Engineer: The target is thioredoxin from Paenibacillus, with this sequence: MKRNLLIFGLALALAGLALFQHDRIDRNSSVYAAGRQELKVASPVPAFTLKGLDGGEYKVGGARDKPLMVNFWASWCGPCREEAPALKQVYDRYKGQFDLYAVNVTRGDELEAVKRFVNQAQFSFPVLLDTSGEAADAYRLLFVPTSFLIDRQGRLKEVIHVLPPDQLEDKIKRLIAS

The starting minibinder is: MKKKFKKDGIEAFYGFNLESRTYAIFLNQADENGEQIILKDEDGEILEFDTEEELEKFAKENKLKLKPSSPLSRQ

This is the structural model for those sequences.
């Protein structure tokens, strides 16, 4: 049955579903998404500056000499705890070739619990404290853990949620080679 | 190929939604665009669970191999 009306009807239904889903996503995120900016692959990431647990200042955004992984996490987050050994292992293996900033979602977390988590996981990379939630908001953060892989030009290469250790390592190797 | 026999079903992971303060399930599978699949309902809404226990029950009932097995407790 070769009818343009059937094909046209199906296309309209699919377009309607896409528009409906898009509108609902915008509504659900309107409280948190000032400016309605989406992070897009190959686009510059939003800039921010945070203090680290070590007292230093760390800047994200713009060009850099090594690619960067920004990992958002919380000390009460079970999946974040399960991911922590893989983060440490991959960082220790490749640390001369990329940077990793572990950004704690400090709004809604306890600083002493953060310190205990970091000590138990033996993190060897900077831990940044997003106390105001500004970095999470700028990155449209919805889930923890979430990581943003950023190239040397400050452009977003990939968004990673939860992956097995071998897949995480493959993503980092690709980031380094990019 | 040495790790191929470790796959016994669809591995699943979960994360916490900071806006709705609920849990959601991520599959160890990618869609046709290479993005990790988040479980959604019939209407295309993300399946959300108020507690880890509800999420774990759903995963068991649907034969998802959930990881991690020890949510916010260290147990």
């Amino acid at each position: 049955m070769k009818r343009n009306l059937l094909i046209f009807g199906l296309a309209l239904a699919l377009a309607g579903l896409a528009l409906f889903q898009h509108d609902r996503i915008d509504r659900n995120s309107s409280v948190y998404a000032a400016g309605r900016q989406e992070l897009k692959v190959a686009s510059p990431v939003p800039a921010f500056t945070l203090k680290g647990l070590d007292g230093g200042e760390y800047k994200v955004g713009g060009a850099r000499d090594k690619p960067l992984m920004v990992n958002f996490w919380a000390s009460w987050c079970g999946p974040c705890r399960e991911e922590a050994p893989a983060l440490k292992q991959v960082y220790d293996r490749y640390k001369g070739q990329f940077d990793l900033y572990a950004v704690n979602v400090t709004r809604g977390d306890e600083l002493e619990a953060v310190k205990r988590f970091v000590n138990q996981a033996q993190f060897s990379f900077p831990v940044l404290l997003d106390t105001s939630g500004e970095a999470a908001d700028a990155y449209r953060l919805l889930f923890v853990p979430t990581s943003f892989l950023i190239d040397r030009q400050g452009r977003l290469k990939e968004v990673i949620h939860v992956l097995p250790p071998d897949q995480l390592e493959d993503k980092i190797k690709r980031l380094i080679a990019s | 190929m040495k790790k191929k026999f470790k796959k016994d079903g669809i591995e699943a992971f979960y994360g916490f939604n900071l806006e709705s303060r609920t849990y959601a399930i991520f599959l160890n599978q990618a869609d046709e665009n290479g993005e990790q699949i988040i479980l959604k309902d019939e209407d295309g809404e993300i399946l959300e669970f108020d507690t880890e226990e509800e999420l774990e029950k759903f995963a068991k009932e649907n034969k998802l191999k959930l990881k991690p097995s020890s949510p916010l407790s260290r147990q």

Analyst: Every structure and binding outcome here comes from prediction, not measurement.

Engineer: The first variant combines F16Y in the binder's first strand with Q36I and T51S in its loops. How does it fare?

Analyst: It is predicted to be neutral, so the starting design remains the incumbent. Tyr16 keeps phenylalanine's contact with target Trp76 and its backbone hydrogen bond with target Val144, and also rests against that valine. Ile36 loses a hydrogen bond to target Val162, while position 51 stays off the interface. As the binder shifts, its Pro68 meets target Pro164 and its Asn28 loses a hydrogen bond to target Gln167. Gains and losses may cancel.

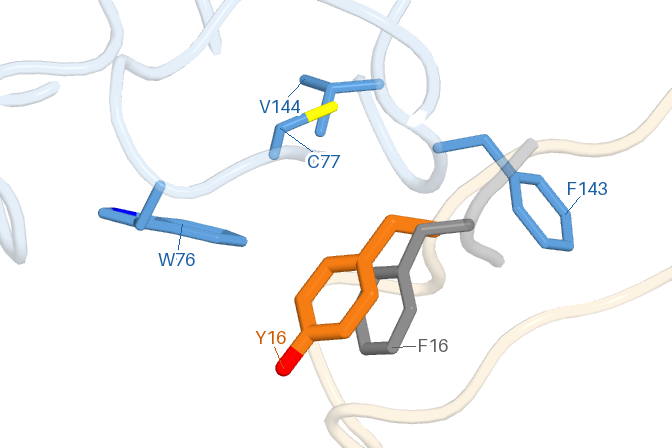
F16Y is shown with the old side chain in gray, the new one in orange, and target Trp76, Phe143 and Val144 in blue. In every panel, a dashed line is a polar contact in that particular model; the description keeps to bonds found in a majority of the models.

Engineer: What about E19Q, in the loop after that strand?

Analyst: It ranks about the same and is not kept. Glutamate touches target Tyr32 and Leu142, whereas glutamine, in a shifted pose, touches only Leu142. Neither the charge nor the Tyr32 contact appears essential.

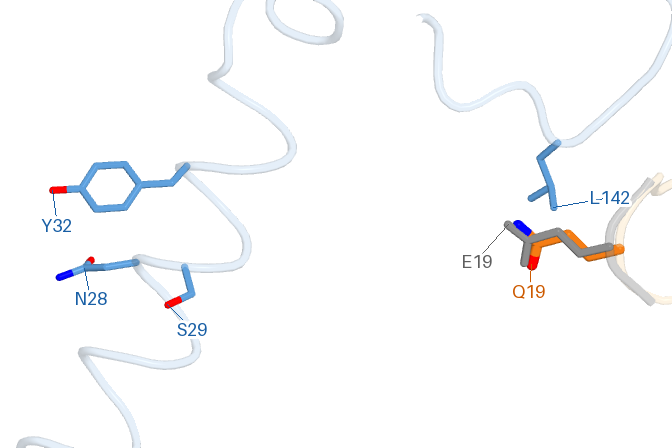
E19Q is shown with target Tyr32 and Leu142.

Engineer: And F16Y with the loop substitutions L18P and N28V?

Analyst: This variant is far less likely to bind, by the model, and is dropped. No reliable pose emerges. In the incumbent, binder Leu18 nestles among target Trp76, Leu141, Leu142 and Val144, and shares a backbone hydrogen bond with Leu142. Proline restricts the backbone and has no amide hydrogen, so it could disrupt that arrangement. Valine also cannot replace binder Asn28's hydrogen bond to target Gln167, so the blame cannot be assigned to one substitution.

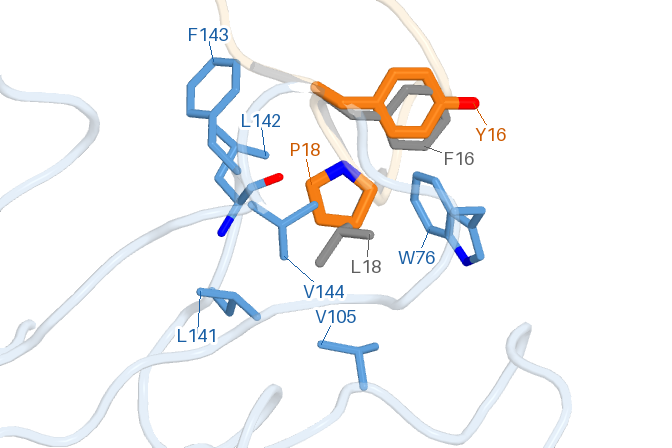
L18P and F16Y are overlaid on the earlier pose beside target Trp76, Leu141, Leu142 and Val144.

Engineer: What does the loop substitution D43L do?

Analyst: Predicted binding is essentially unchanged, and the incumbent stays. The pose moves, but neither aspartate nor leucine makes lasting contact with the target, so the added hydrophobic surface seems to have no partner.

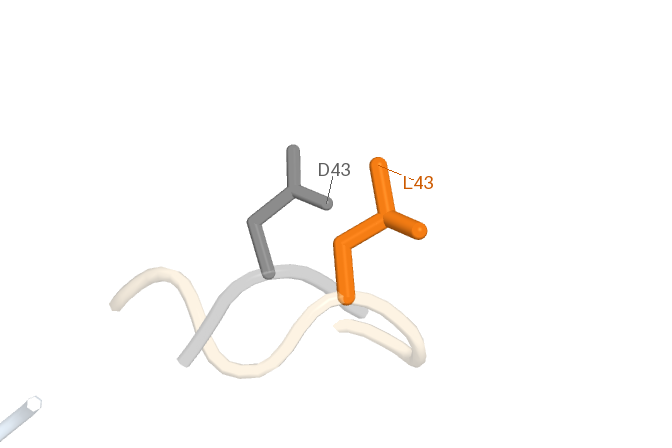
D43L is shown with the old binder overlaid on the new pose and no target residue close enough to draw.

Engineer: How about E45W, nearby?

Analyst: It too is predicted to be neutral and is set aside. Binder Glu45 has no stable contact, and tryptophan, in an altered pose, only grazes the target's own Asn28. So light a touch probably buries little of the ring.

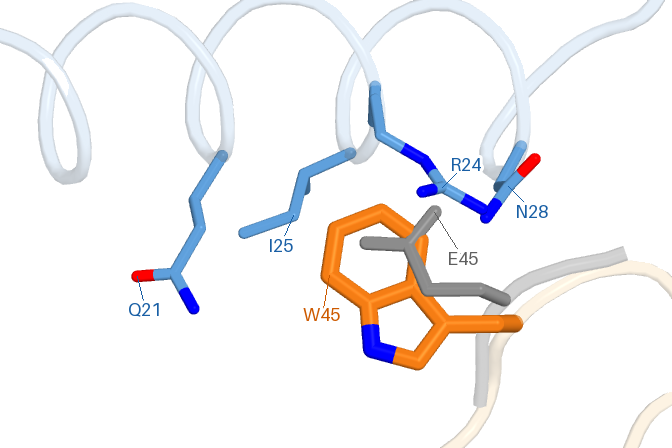
E45W is shown with target Gln21, Arg24, Ile25 and Asn28.

Engineer: What happens with Y14N in the first strand, together with N28G and Q36L?

Analyst: The combination is predicted to impair binding, so the incumbent stands. The variant cannot be placed with confidence. In the incumbent, binder Tyr14 lies against target Pro79, binder Asn28 meets target Pro164 and Gln167, and binder Gln36 hydrogen-bonds to the backbone of target Val162. Removing a ring and both amides at once may cost too much, though their separate effects are unknown.

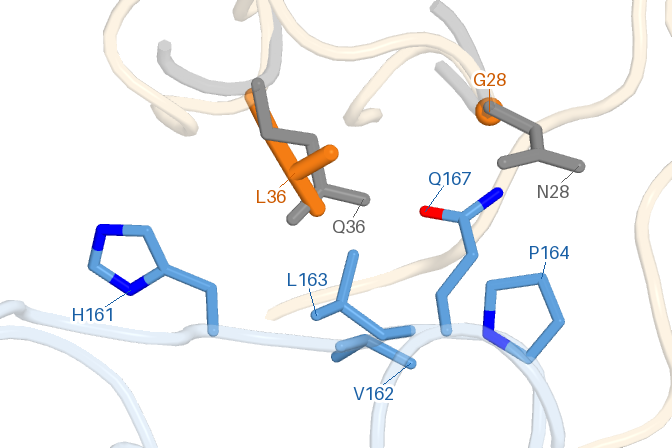
Q36L and N28G are overlaid on the earlier pose near target Val162, Pro164 and Gln167.

Engineer: And K67Y, in a loop toward the binder's C-terminus?

Analyst: That is predicted to strengthen binding, and the variant becomes the incumbent. Lysine has no consistent partner, but the pose adjusts and tyrosine settles against target Pro164. Aromatic faces pair well with proline rings, which plausibly explains the gain.

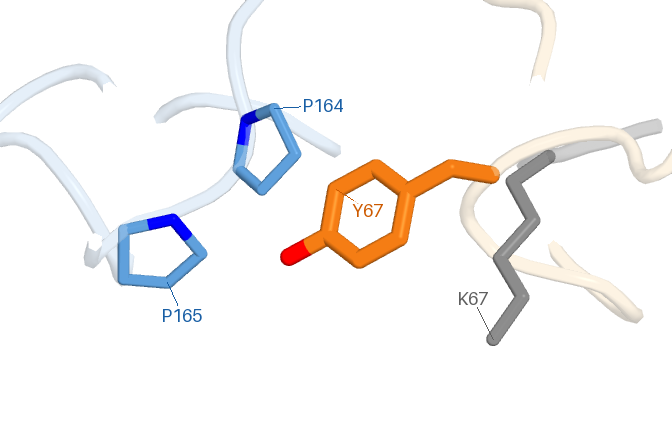
K67Y is shown with target Pro164 and Pro165.

Engineer: On that background, what does L18K do?

Analyst: It is predicted to weaken binding greatly and is discarded. The model finds no dependable pose. Lysine can still form the backbone hydrogen bond with target Leu142, so the likelier problem is putting a charge where leucine sits among the target's hydrophobic Trp76, Leu141, Leu142 and Val144.

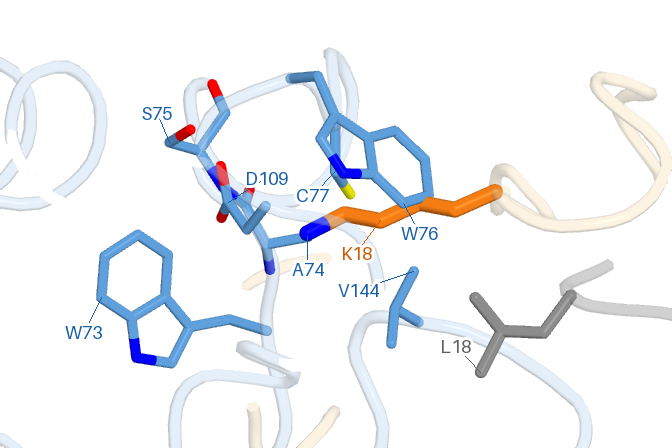
L18K is overlaid on the earlier pose near target Trp76, Asp109 and Val144.

Engineer: And L18M?

Analyst: It ranks level with the incumbent, so leucine stays. In a shifted pose, methionine keeps the backbone bond and the contacts with target Leu141 and Val144, trading packing against target Trp76 and Leu142 for Val105. The site seems to accept another hydrophobic shape if the backbone pairing survives.

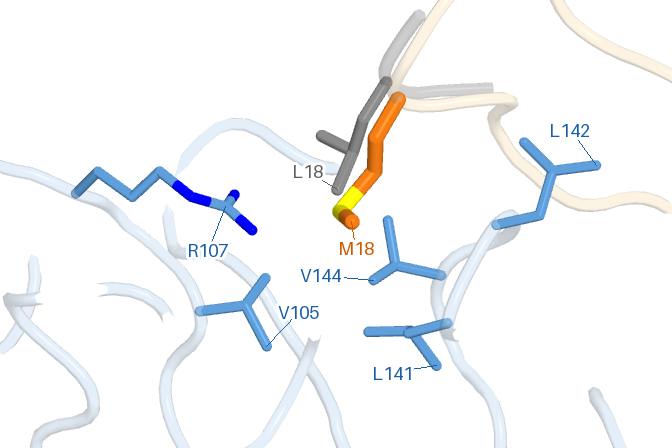
L18M is shown near target Val105, Leu141 and Val144, with the old binder overlaid on the new pose.

Engineer: What does F16Y do by itself?

Analyst: It is predicted to be neutral, and Phe16 is retained. Although the pose shifts, either ring lies against target Trp76, and the backbone bond with target Val144 persists. This suggests that L18P, N28V or both caused the large drop in their shared variant.

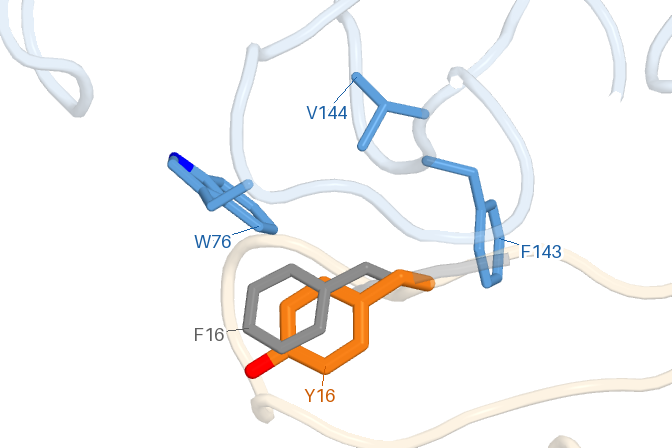
F16Y is shown with target Trp76, Phe143 and Val144.

Engineer: How do the loop substitutions K3Y, E35Y and I38V fare together?

Analyst: They are predicted to improve binding, and all three enter the incumbent. Binder Glu35 only brushes target Arg36, whereas Tyr35 lies against target Glu38 and Val159 and hydrogen-bonds to the backbone of target Leu39. Binder Val38 touches target Phe143 more lightly than isoleucine does, and position 3 stays out of contact.

The pose also changes, bringing binder Gln36 against target His161. Target Glu38 gains a hydrogen bond from binder Asn33, but also a potentially repulsive neighbor in binder Asp31. Tyr35 is a plausible contributor, though this variant does not isolate it.

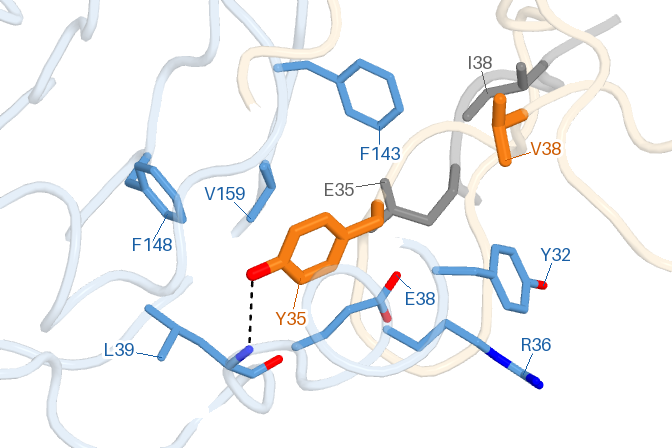
E35Y and I38V are shown with target Arg36, Glu38, Leu39, Phe143 and Val159.

Engineer: What about F13Q, in the first strand?

Analyst: This variant is more likely to bind, by the model, and takes over as the incumbent. Binder Phe13 touches only target Pro164, while glutamine reaches Val162 as well. With the accompanying shift, binder Asn28 and Gln36 both meet target Leu163, and Asn28 packs against target Gln167. Binder Asn33 loses its bond to target Glu38, and binder Ile46 leaves target Tyr32. The slimmer, flexible side chain may let its neighbors sit closer to the target loop around Leu163.

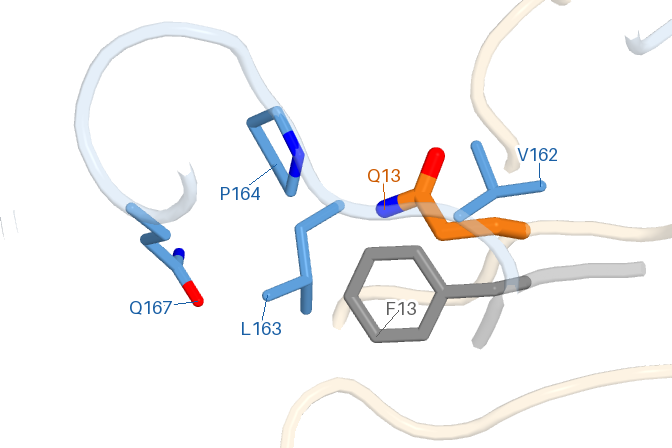
F13Q is shown with target Val162, Leu163, Pro164 and Gln167.

Engineer: And F26Y, in the second strand?

Analyst: It is predicted to be strongly deleterious, so Phe26 stays. Both rings contact target Phe143 and His161, so the contacts do not explain the drop. One possibility is that the added hydroxyl is buried without a hydrogen-bond partner.

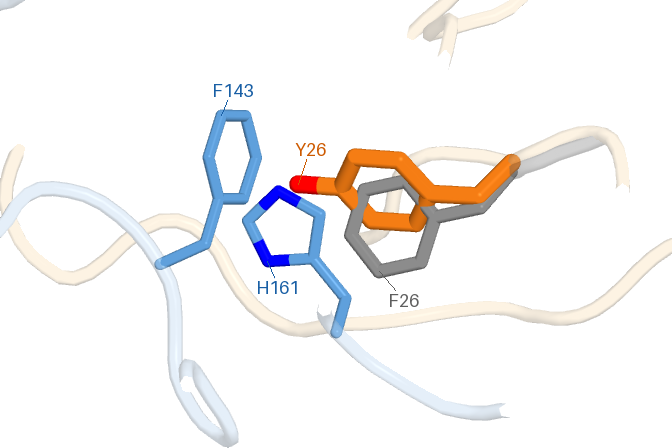
F26Y is shown with target Phe143 and His161, with the old binder overlaid on the new pose.

Engineer: How does N28L compare?

Analyst: It ranks far worse and is rejected. Binder Asn28 contacts target Leu163 and Gln167, hydrogen-bonding to the latter. Leucine touches only target Pro164, and binder Gln36 also loses contact with Leu163. The first variant loses that hydrogen bond with no net penalty, so the cost here may reflect the wider loss of fit around a small polar side chain.

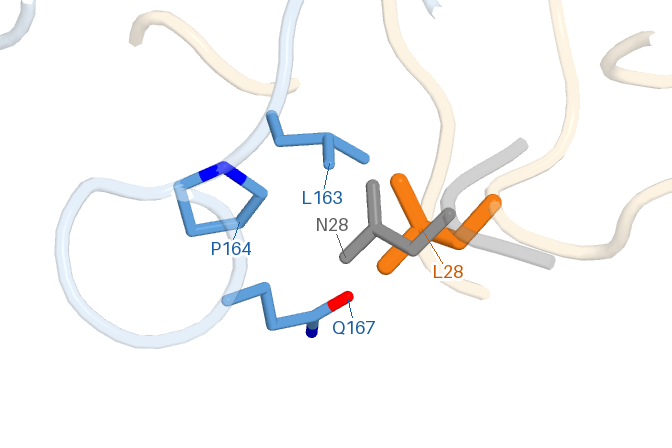
N28L is shown with target Leu163, Pro164 and Gln167.

Engineer: What does Y35V do?

Analyst: It is predicted to weaken binding, and tyrosine is kept. Valine still touches target Val159 but loses the hydrogen bond to the backbone of target Leu39. Tyrosine's reach and hydroxyl therefore appear useful.

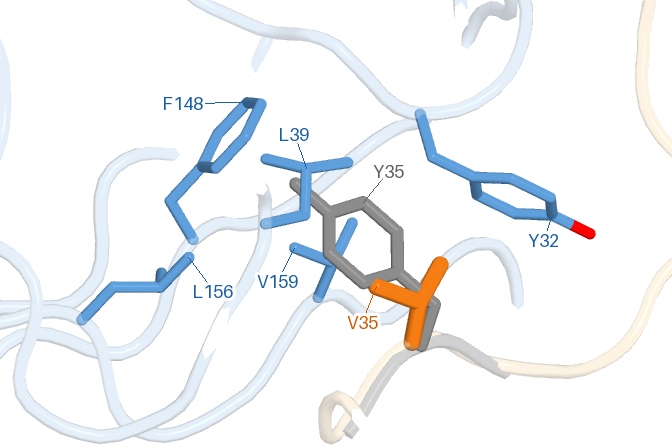
Y35V is shown with target Leu39, Phe148 and Val159.

Engineer: And Y35I?

Analyst: It also ranks worse, leaving the incumbent unchanged. The pose shifts, and isoleucine likewise keeps target Val159 without bonding to target Leu39. A somewhat larger aliphatic group apparently cannot replace a ring with a polar tip.

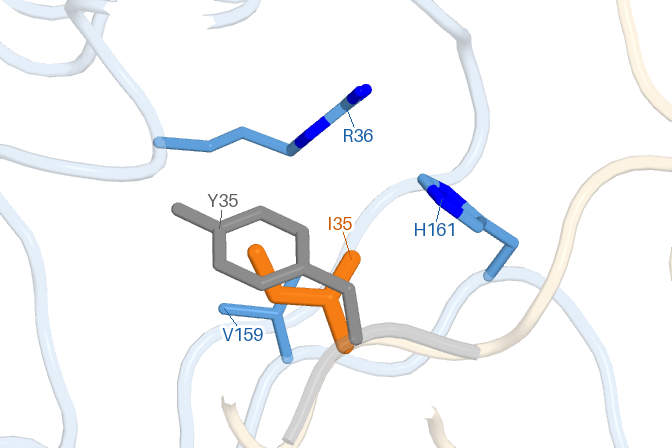
Y35I is shown near target Arg36, Val159 and His161, with the old binder overlaid on the new pose.

Engineer: Which design is best overall?

Analyst: The one carrying K3Y, F13Q, E35Y, I38V and K67Y. It ranks far better than the start, with a moderately confident predicted interface. Tyr67 is no longer among its steady contacts, so that residue's present role is uncertain.

Its sequence is: MKYKFKKDGIEAQYGFNLESRTYAIFLNQADENGYQIVLKDEDGEILEFDTEEELEKFAKENKLKLYPSSPLSRQ

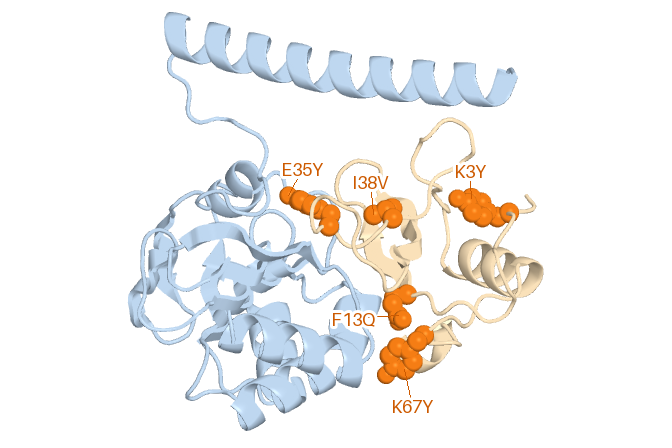
The final complex shows the target in pale blue and the binder in pale orange, with side chains that differ from the start as orange spheres.

Engineer: What does this target want from a binder?

Analyst: The predictions favor backbone pairing surrounded by hydrophobic packing. Binder positions 16 and 18 pair with target Val144 and Leu142, with phenylalanine or tyrosine accepted at 16 and leucine or methionine at 18. Binder Phe26 covers target Phe143 and His161, with binder Ala24 and Val38 also against Phe143.

Around that core, the model prefers side chains that both pack and hydrogen-bond: binder Asn28 at target Leu163 and Gln167, and binder Tyr35 between target Val159 and Leu39. Binder Gly34 and Gln36 add backbone bonds with Val159, and glutamine ranks above phenylalanine at binder position 13.

In the binder, the predictions argue against lysine and possibly proline at 18, tyrosine at 26, leucine at 28, and valine or isoleucine at 35. Hydrophobic bulk at 43 or 45, where it scarcely reaches the target, brings no predicted benefit.